Recognition of an acidic, proline-rich surface on FlgF by a nanobody

A surface that mixes prolines with aspartates poses two problems at once. Proline rings offer small nonpolar faces to cover, while nearby carboxylates are costly to strip of water unless they receive new partners. The flagellar basal-body rod protein FlgF from Rhodospirillales presented such a site, built from loops and strands, to a nanobody.

The target sequence was: MENTAYVSLSSQAALWRQMEVVANNMANANTPAFKSEVAMFKEYSVKTKSDATPFGRKISYVQDVGMLRNTAEGPLASTGAPLDVAIHGDGYFTLDTPSGPRFTREGHFRLDETGMVVTAAGYPVLQQNDQPIVVAPNEANITIAADGTISTENGNIGKLKLVKFENEQDLTKAGNGSYQTTSDPSPVDKPVLSQGMLEQSNVQPILEMTHMMKILRTYEGVQNMLQNEHDRQIKAMPILSQSQQA

The starting nanobody was: DVQLVESGGGLVQPGGSLRLSCAASGFTFSLYIMGWFRQAPGKEREFIGAIRGGTGKTYYADSEQGRFTISRDNSKNTLYLQMNSLRPEDTAVYYCAKISWFNSDNYDNYEVDYWGQGTLVTVSS

Co-folded model of the target and the binder:
Amino acid sequence: MENTAYVSLSSQAALWRQMEVVANNMANANTPAFKSEVAMFKEYSVKTKSDATPFGRKISYVQDVGMLRNTAEGPLASTGAPLDVAIHGDGYFTLDTPSGPRFTREGHFRLDETGMVVTAAGYPVLQQNDQPIVVAPNEANITIAADGTISTENGNIGKLKLVKFENEQDLTKAGNGSYQTTSDPSPVDKPVLSQGMLEQSNVQPILEMTHMMKILRTYEGVQNMLQNEHDRQIKAMPILSQSQQA
Amino acid sequence: DVQLVESGGGLVQPGGSLRLSCAASGFTFSLYIMGWFRQAPGKEREFIGAIRGGTGKTYYADSEQGRFTISRDNSKNTLYLQMNSLRPEDTAVYYCAKISWFNSDNYDNYEVDYWGQGTLVTVSS
Repeated sequence: MENTAYVSLSSQAALWRQMEVVANNMANANTPAFKSEVAMFKEYSVKTKSDATPFGRKISYVQDVGMLRNTAEGPLASTGAPLDVAIHGDGYFTLDTPSGPRFTREGHFRLDETGMVVTAAGYPVLQQNDQPIVVAPNEANITIAADGTISTENGNIGKLKLVKFENEQDLTKAGNGSYQTTSDPSPVDKPVLSQGMLEQSNVQPILEMTHMMKILRTYEGVQNMLQNEHDRQIKAMPILSQSQQA
Repeated sequence: DVQLVESGGGLVQPGGSLRLSCAASGFTFSLYIMGWFRQAPGKEREFIGAIRGGTGKTYYADSEQGRFTISRDNSKNTLYLQMNSLRPEDTAVYYCAKISWFNSDNYDNYEVDYWGQGTLVTVSS
């Protein structure tokens, strides 16, 4: 009695899920502040009976139990843009959105038509008092100090808010490179920021490509096992019928 | 622990005004969307309006006719509801809420993290 078909089908679904995650990581290898992910699985064993297996067999299958995010800091790249800001170490920028507060490590900001510092999606970036940052129309030279203090030629206008979380895996993706959570954030006491820099993806493309190739080879092997078991079952049917002639 | 305590309710005559307060603790008040709801006797809880943390932008239910004004004082961790030109149909228990708001284009689609105990407002002659 072979339970290879049940285990192989469960394993193919898990392998396909892993492929989806690897493909997503690869697609975001050049996405600023992107954090790579891996699918998590749990193996279960159950005992089954059927007309083909009347004395029962132990079947193993794999259940998708979630995602694990690699929260490690990505490399920092110089861009020279005055509203590009990178975070050294732990921390997230805080965004005000109509769906509640959101958090991001992507420091690619711009000024909107009112002089408010916003993300590419138009969400205001918050300063420590949880108010937006507004730059007057006649202010052109924006300086962001390492501690997050924002100043212009006319003086200080605010200080970027950086927050941290006890368990970063509780952050869920909210789109546009941002995260949301039900957990209340904590302030970062001594932030270190660099103006004119952006955090890059922490995806390692060569490693992801190697994982993809391994997944494909394993998937093809499982598919070949399924085809061989099908062929073996078909060929056995005429032999069984002939043996009854005795 | 999150706590929301409403106050300022009471008896008021038709055409009168009332200001409700909601004292918040246990979370970073200035960051989150806060809202006001009400529940008249025998009716479902009704959204009145909400106010964002960062920009302080306000949202009011389509049924509101500009008689109510939502504000917040982040330095005091306090949410306010100013109600003017009160009518007997405004009689209800008014609730403060900490909102997890996921769809700002449709006010019927919201989630509330925490509710206050409520404060009774009675409008009668």

All structures and binding outcomes here were computational estimates, and none was measured. Residues are numbered sequentially along each chain, not by an antibody scheme. Each design was made from, and compared with, the best so far, called the template.

The first design carried L31Y in CDR1, where leucine lay against target P101, D130 and P185. The interface was predicted to become weaker. No reliable binding arrangement emerged, perhaps because the ring needed more room than the site offered.

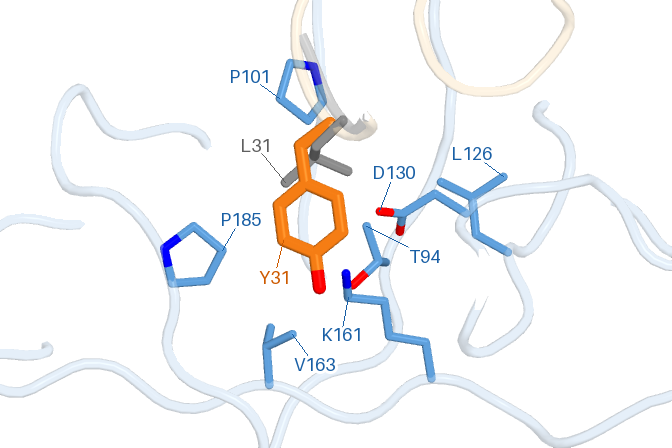
L31Y is overlaid on the earlier pose near target P101, D130 and P185, with the old side chain gray, the new one orange and target residues blue. These views use one predicted model apiece and draw its polar contacts as dashes; some don't hold up in repeat predictions, and the text doesn't count them.

R52M+G53N altered CDR2. The arginine formed a salt bridge and a hydrogen bond with target D96 and rested on T97 and P98, while the glycine grazed target D96, D130 and Q131. The pair impaired predicted binding. The nanobody could not be placed with confidence; losing the charge pair was a plausible cause, although the two changes were not separated.

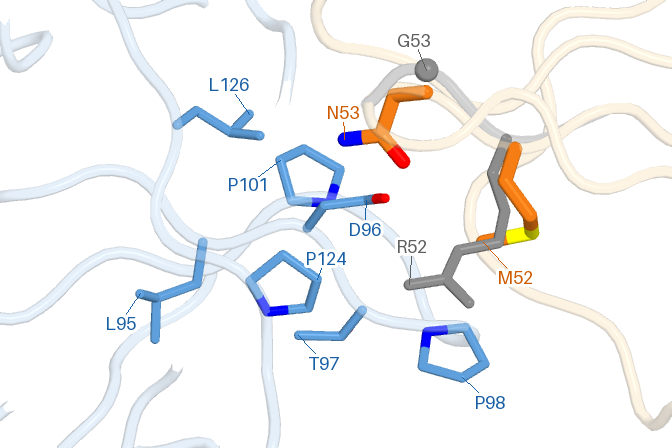
R52M+G53N is overlaid on the earlier pose beside target D96, T97 and P98.

G54S replaced a CDR2 glycine that lightly touched target D96, L126 and the loop from D130 to P132. Computed binding was worse than the template's. No dependable pose was found, suggesting that this position needed glycine's small size or backbone freedom.

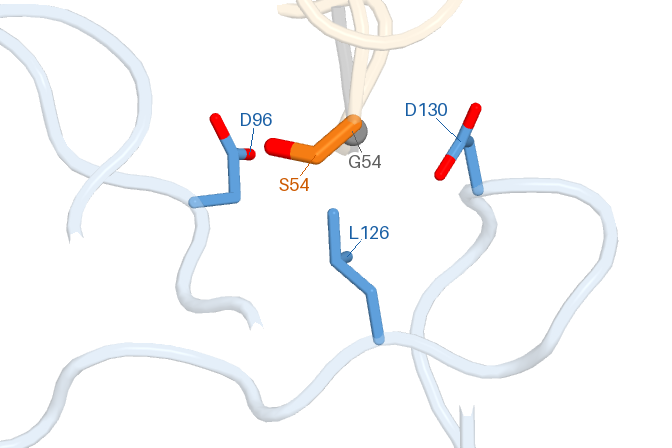
G54S is superimposed on the earlier pose near target D96, L126 and D130.

N103D changed a CDR3 residue with no lasting contact to the target. On its own, it appeared to favor modelled binding greatly, and this design became the template. The aspartate made no steady contact either, but binder F102 gained a backbone-to-backbone hydrogen bond with target S99, and the backbone of binder G54 bonded to target Q131. Binder R52 lost its bond to the backbone of target D96. The benefit was presumably indirect, through the way the loops settled.

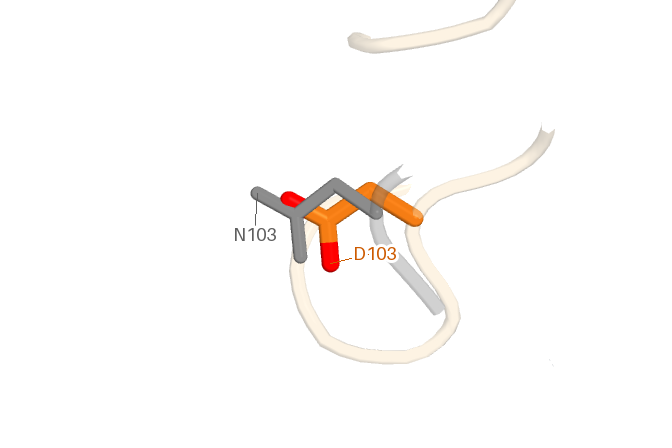
N103D is shown with no target residue close enough to draw.

L31I put an isomer in place of the leucine that touched target P101, D130 and P185. The predicted interface became weaker. Isoleucine kept those partners, but backbone bonds from binder G54 to target D130 and from binder F102 to target S99 disappeared. In this setting, branching nearer the backbone may have shifted the nanobody.

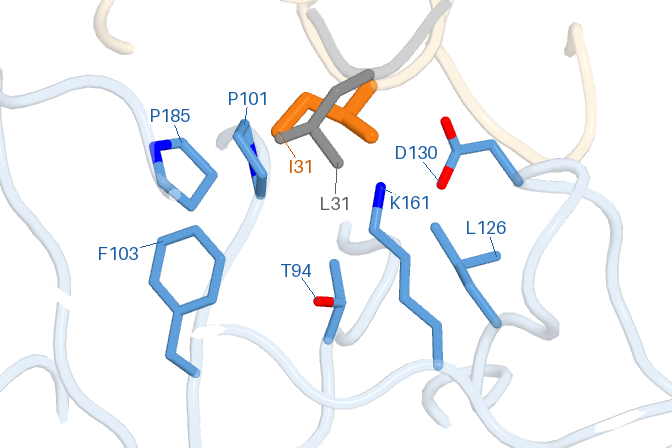
L31I is shown among target P101, F103, D130 and P185.

W101Y+Y107R replaced a CDR3 tryptophan resting on target S99 and a tyrosine with no steady partner. Together they severely impaired predicted binding. The new tyrosine still met S99 and the arginine found no lasting contact, while binder L31 left target D130 and binder F102 lost its bond to the S99 backbone. Neither change could be blamed alone.

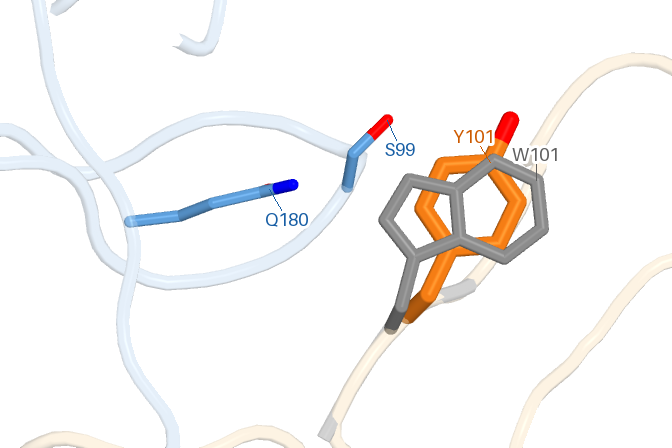
W101Y is shown with target S99 and Q180.

Y32H+I33L altered CDR1, where the tyrosine touched target P101 and hydrogen-bonded to D184, and the isoleucine covered target S99 and G100. Expected binding was far worse than the template's. No trustworthy pose remained. Histidine may have fallen short of D184, or leucine may have fitted the target loop poorly.

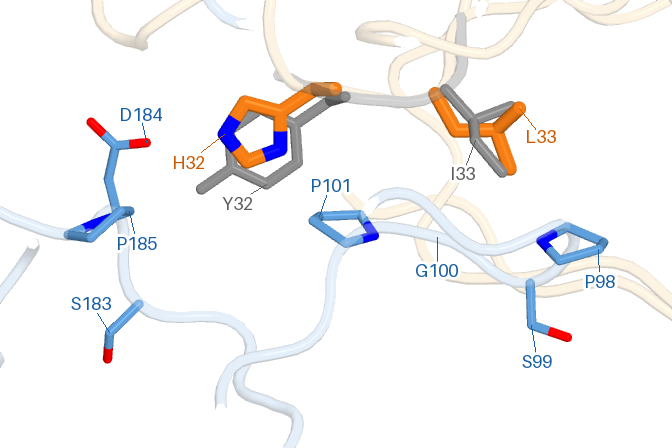
Y32H+I33L is overlaid on the earlier pose near target S99, G100, P101 and D184.

F102I changed a CDR3 residue that held target S99 through its backbone. Taken alone, it appeared to favor computed binding and was carried forward. Isoleucine kept the hydrogen bonds and also nestled against S99, while binder Y59 bonded to the backbone of target P98 and binder S104 settled against that proline. The smaller side chain probably allowed a closer fit around this loop.

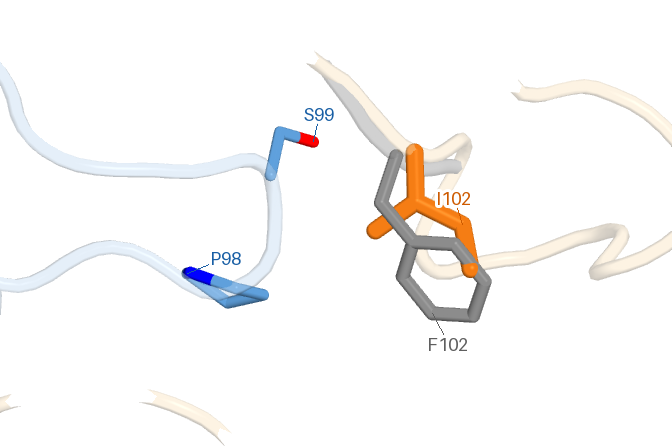
F102I is shown beside target P98 and S99.

L31K introduced a charge where leucine now contacted target P101, F103, D130 and P185. The interface was predicted to become much weaker. The complex had no well-defined arrangement, suggesting that D130 could not compensate for placing an ammonium group among nonpolar rings.

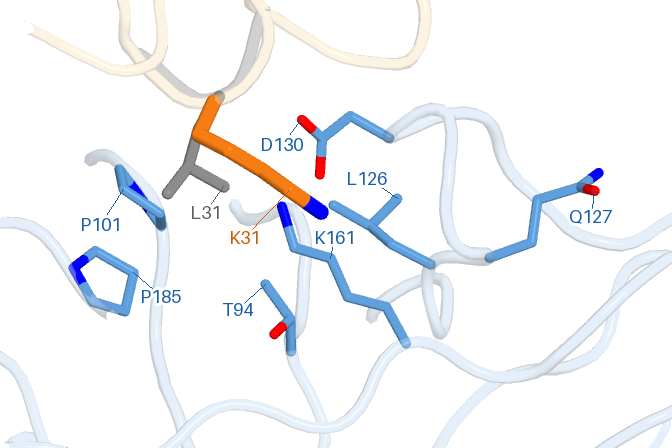
L31K is superimposed on the earlier pose near target P101, D130, K161 and P185.

S30G+L31I removed a CDR1 serine that hydrogen-bonded to target D130 and exchanged the adjacent leucine, which lay on target P101, F103, D130 and P185. The pair improved predicted binding and entered the template. Glycine only brushed D130, and binder G54 lost its bond to target Q131, but isoleucine added target T94 and L126 to leucine's partners. Since L31I had been unfavorable beside serine, glycine plausibly supplied the room or flexibility that isoleucine needed.

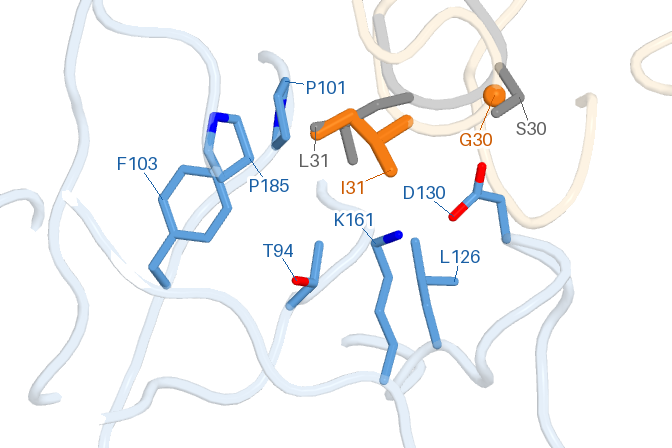
S30G+L31I is shown with target T94, P101, F103, L126, D130 and P185.

I31L restored leucine beside the new glycine, replacing the isoleucine that spanned target T94, P101, F103, L126, D130 and P185. Modelled binding fell below the template's. Leucine retained only P101, F103 and P185. Isoleucine therefore contributed in its own right, and the preferred isomer depended on its neighbor.

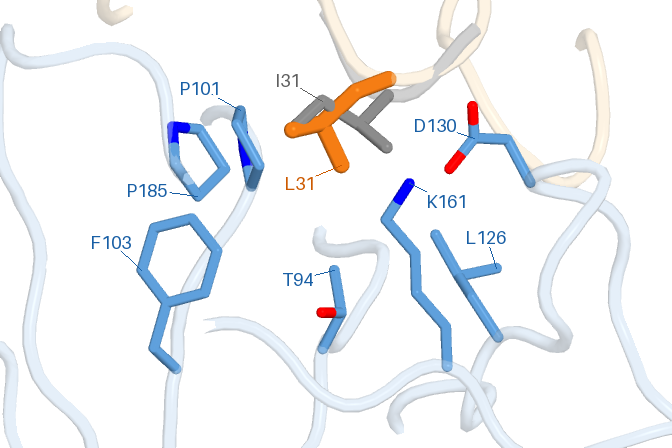
I31L is shown among target T94, P101, F103, L126 and P185.

S100R lengthened a CDR3 residue that skimmed target S99 and G100. By itself it appeared neutral for predicted binding, and the template stayed. Arginine reached target T182, but binder I102 no longer pressed against target S99, so gain and loss may have cancelled.

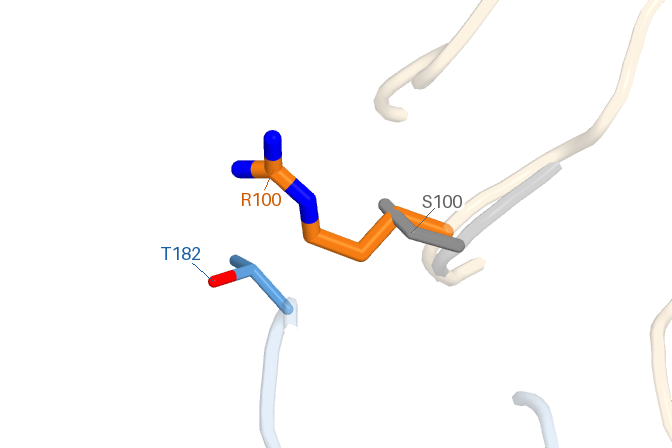
S100R is shown beside target T182.

R52S+T55W changed two CDR2 partners of target D96: the salt-bridging arginine, which also lay on target P98, and a hydrogen-bonding threonine, which also touched target P124. The computed interface became much weaker. Serine scarcely reached D96, and tryptophan lay on target M116 and P132. Binder G54 regained its bond to target Q131, but binder Y59 and I102 lost their bonds to the target backbone, and binder I31 left target T94. The new nonpolar contact apparently could not replace the polar network.

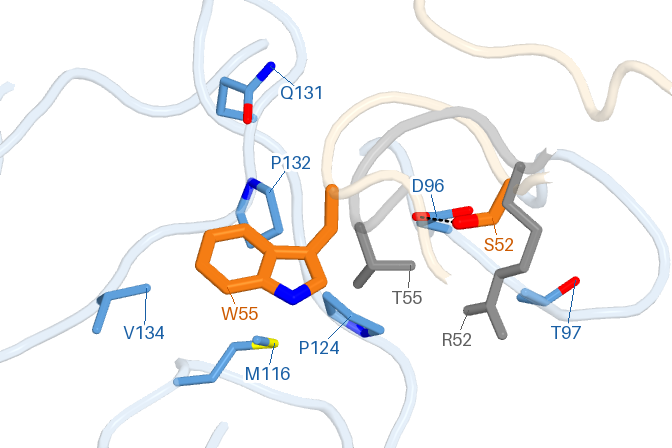
R52S+T55W is shown with target D96, M116, P124 and P132.

F27Q replaced a CDR1 phenylalanine in marginal contact with target D184. It impaired predicted binding. Glutamine hydrogen-bonded to D184, but binder T28 lost its backbone and side-chain bonds to that aspartate, and binder I31 left target P185. The new bond seemed to come at the cost of a better arrangement, which the phenylalanine may have supported.

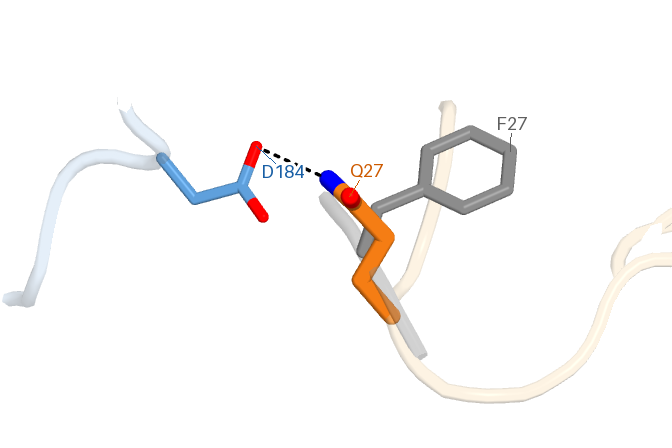
F27Q is shown beside target D184.

I31Y placed an aromatic ring where isoleucine occupied the patch around target P101, F103 and L126. Predicted binding was far worse than the template's. As with L31Y, no credible pose emerged, consistent with a space too small for tyrosine even with glycine next door.

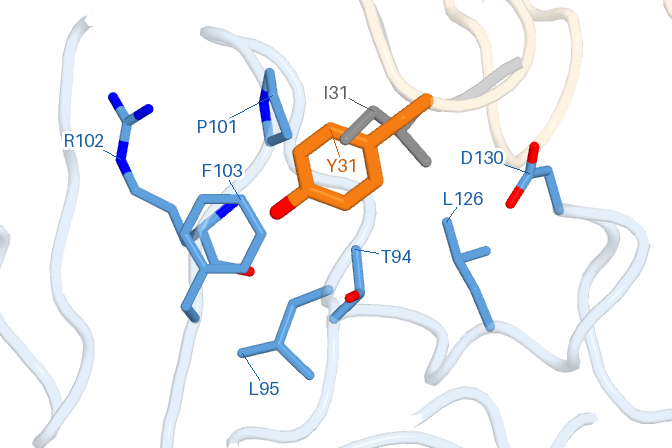
I31Y is overlaid on the earlier pose near target T94, P101, F103 and L126.

G30R gave a long, charged side chain to the glycine that brushed target D130. On its own it appeared to disfavor modelled binding strongly. Arginine formed a salt bridge with D130 but also approached the positive target K161, and binder I31 lost target T94 and F103. Repulsion and disturbed packing probably outweighed the ion pair.

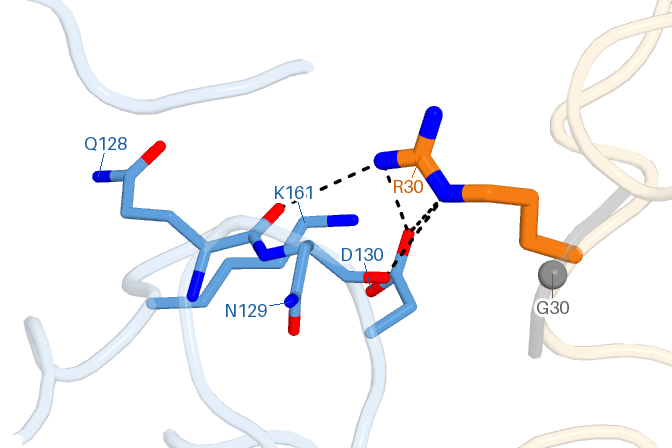
G30R is shown with target Q128, N129, D130 and K161.

G53R replaced a CDR2 glycine in faint contact with target D96. The interface was predicted to become much weaker. The nanobody had no convincing placement, as with the earlier design containing G53N, suggesting little room for a side chain here despite the nearby acid.

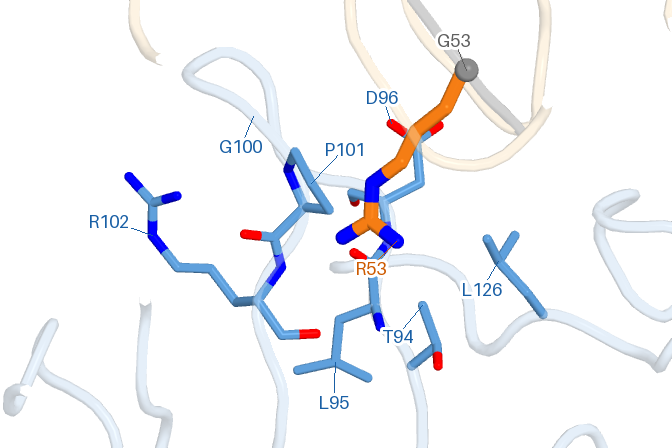
G53R is superimposed on the earlier pose near target T94, D96, P101 and L126.

The best design overall carried S30G+L31I+F102I+N103D. Its interface was confidently modelled, and its predicted binding was far better than that of the starting nanobody.

Its sequence was: DVQLVESGGGLVQPGGSLRLSCAASGFTFGIYIMGWFRQAPGKEREFIGAIRGGTGKTYYADSEQGRFTISRDNSKNTLYLQMNSLRPEDTAVYYCAKISWIDSDNYDNYEVDYWGQGTLVTVSS

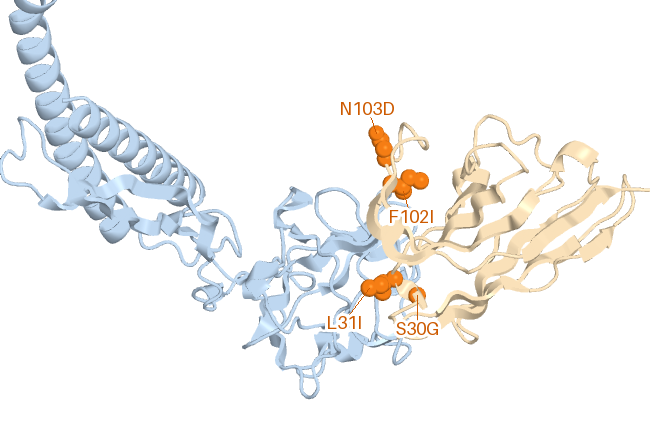
The whole final complex is shown with the target pale blue, the binder pale orange and the side chains that differ from the start as orange spheres.

The predictions favored a branched aliphatic residue at binder position 31, seated among target P101, F103, L126 and P185, with isoleucine best when glycine preceded it. They favored keeping polar partners for two target aspartates: binder T28 and Y32 for D184, and binder R52 and T55 for D96. The target loop from P98 to G100 was held by binder I33, Y59, W101, I102 and S104, with isoleucine preferred over phenylalanine at 102 and an aspartate at 103 apparently helping indirectly. The predictions argued against tyrosine or lysine at binder position 31, against enlarging binder glycines 30, 53 and 54, and against adding a hydrogen bond or salt bridge at the expense of contacts already in place.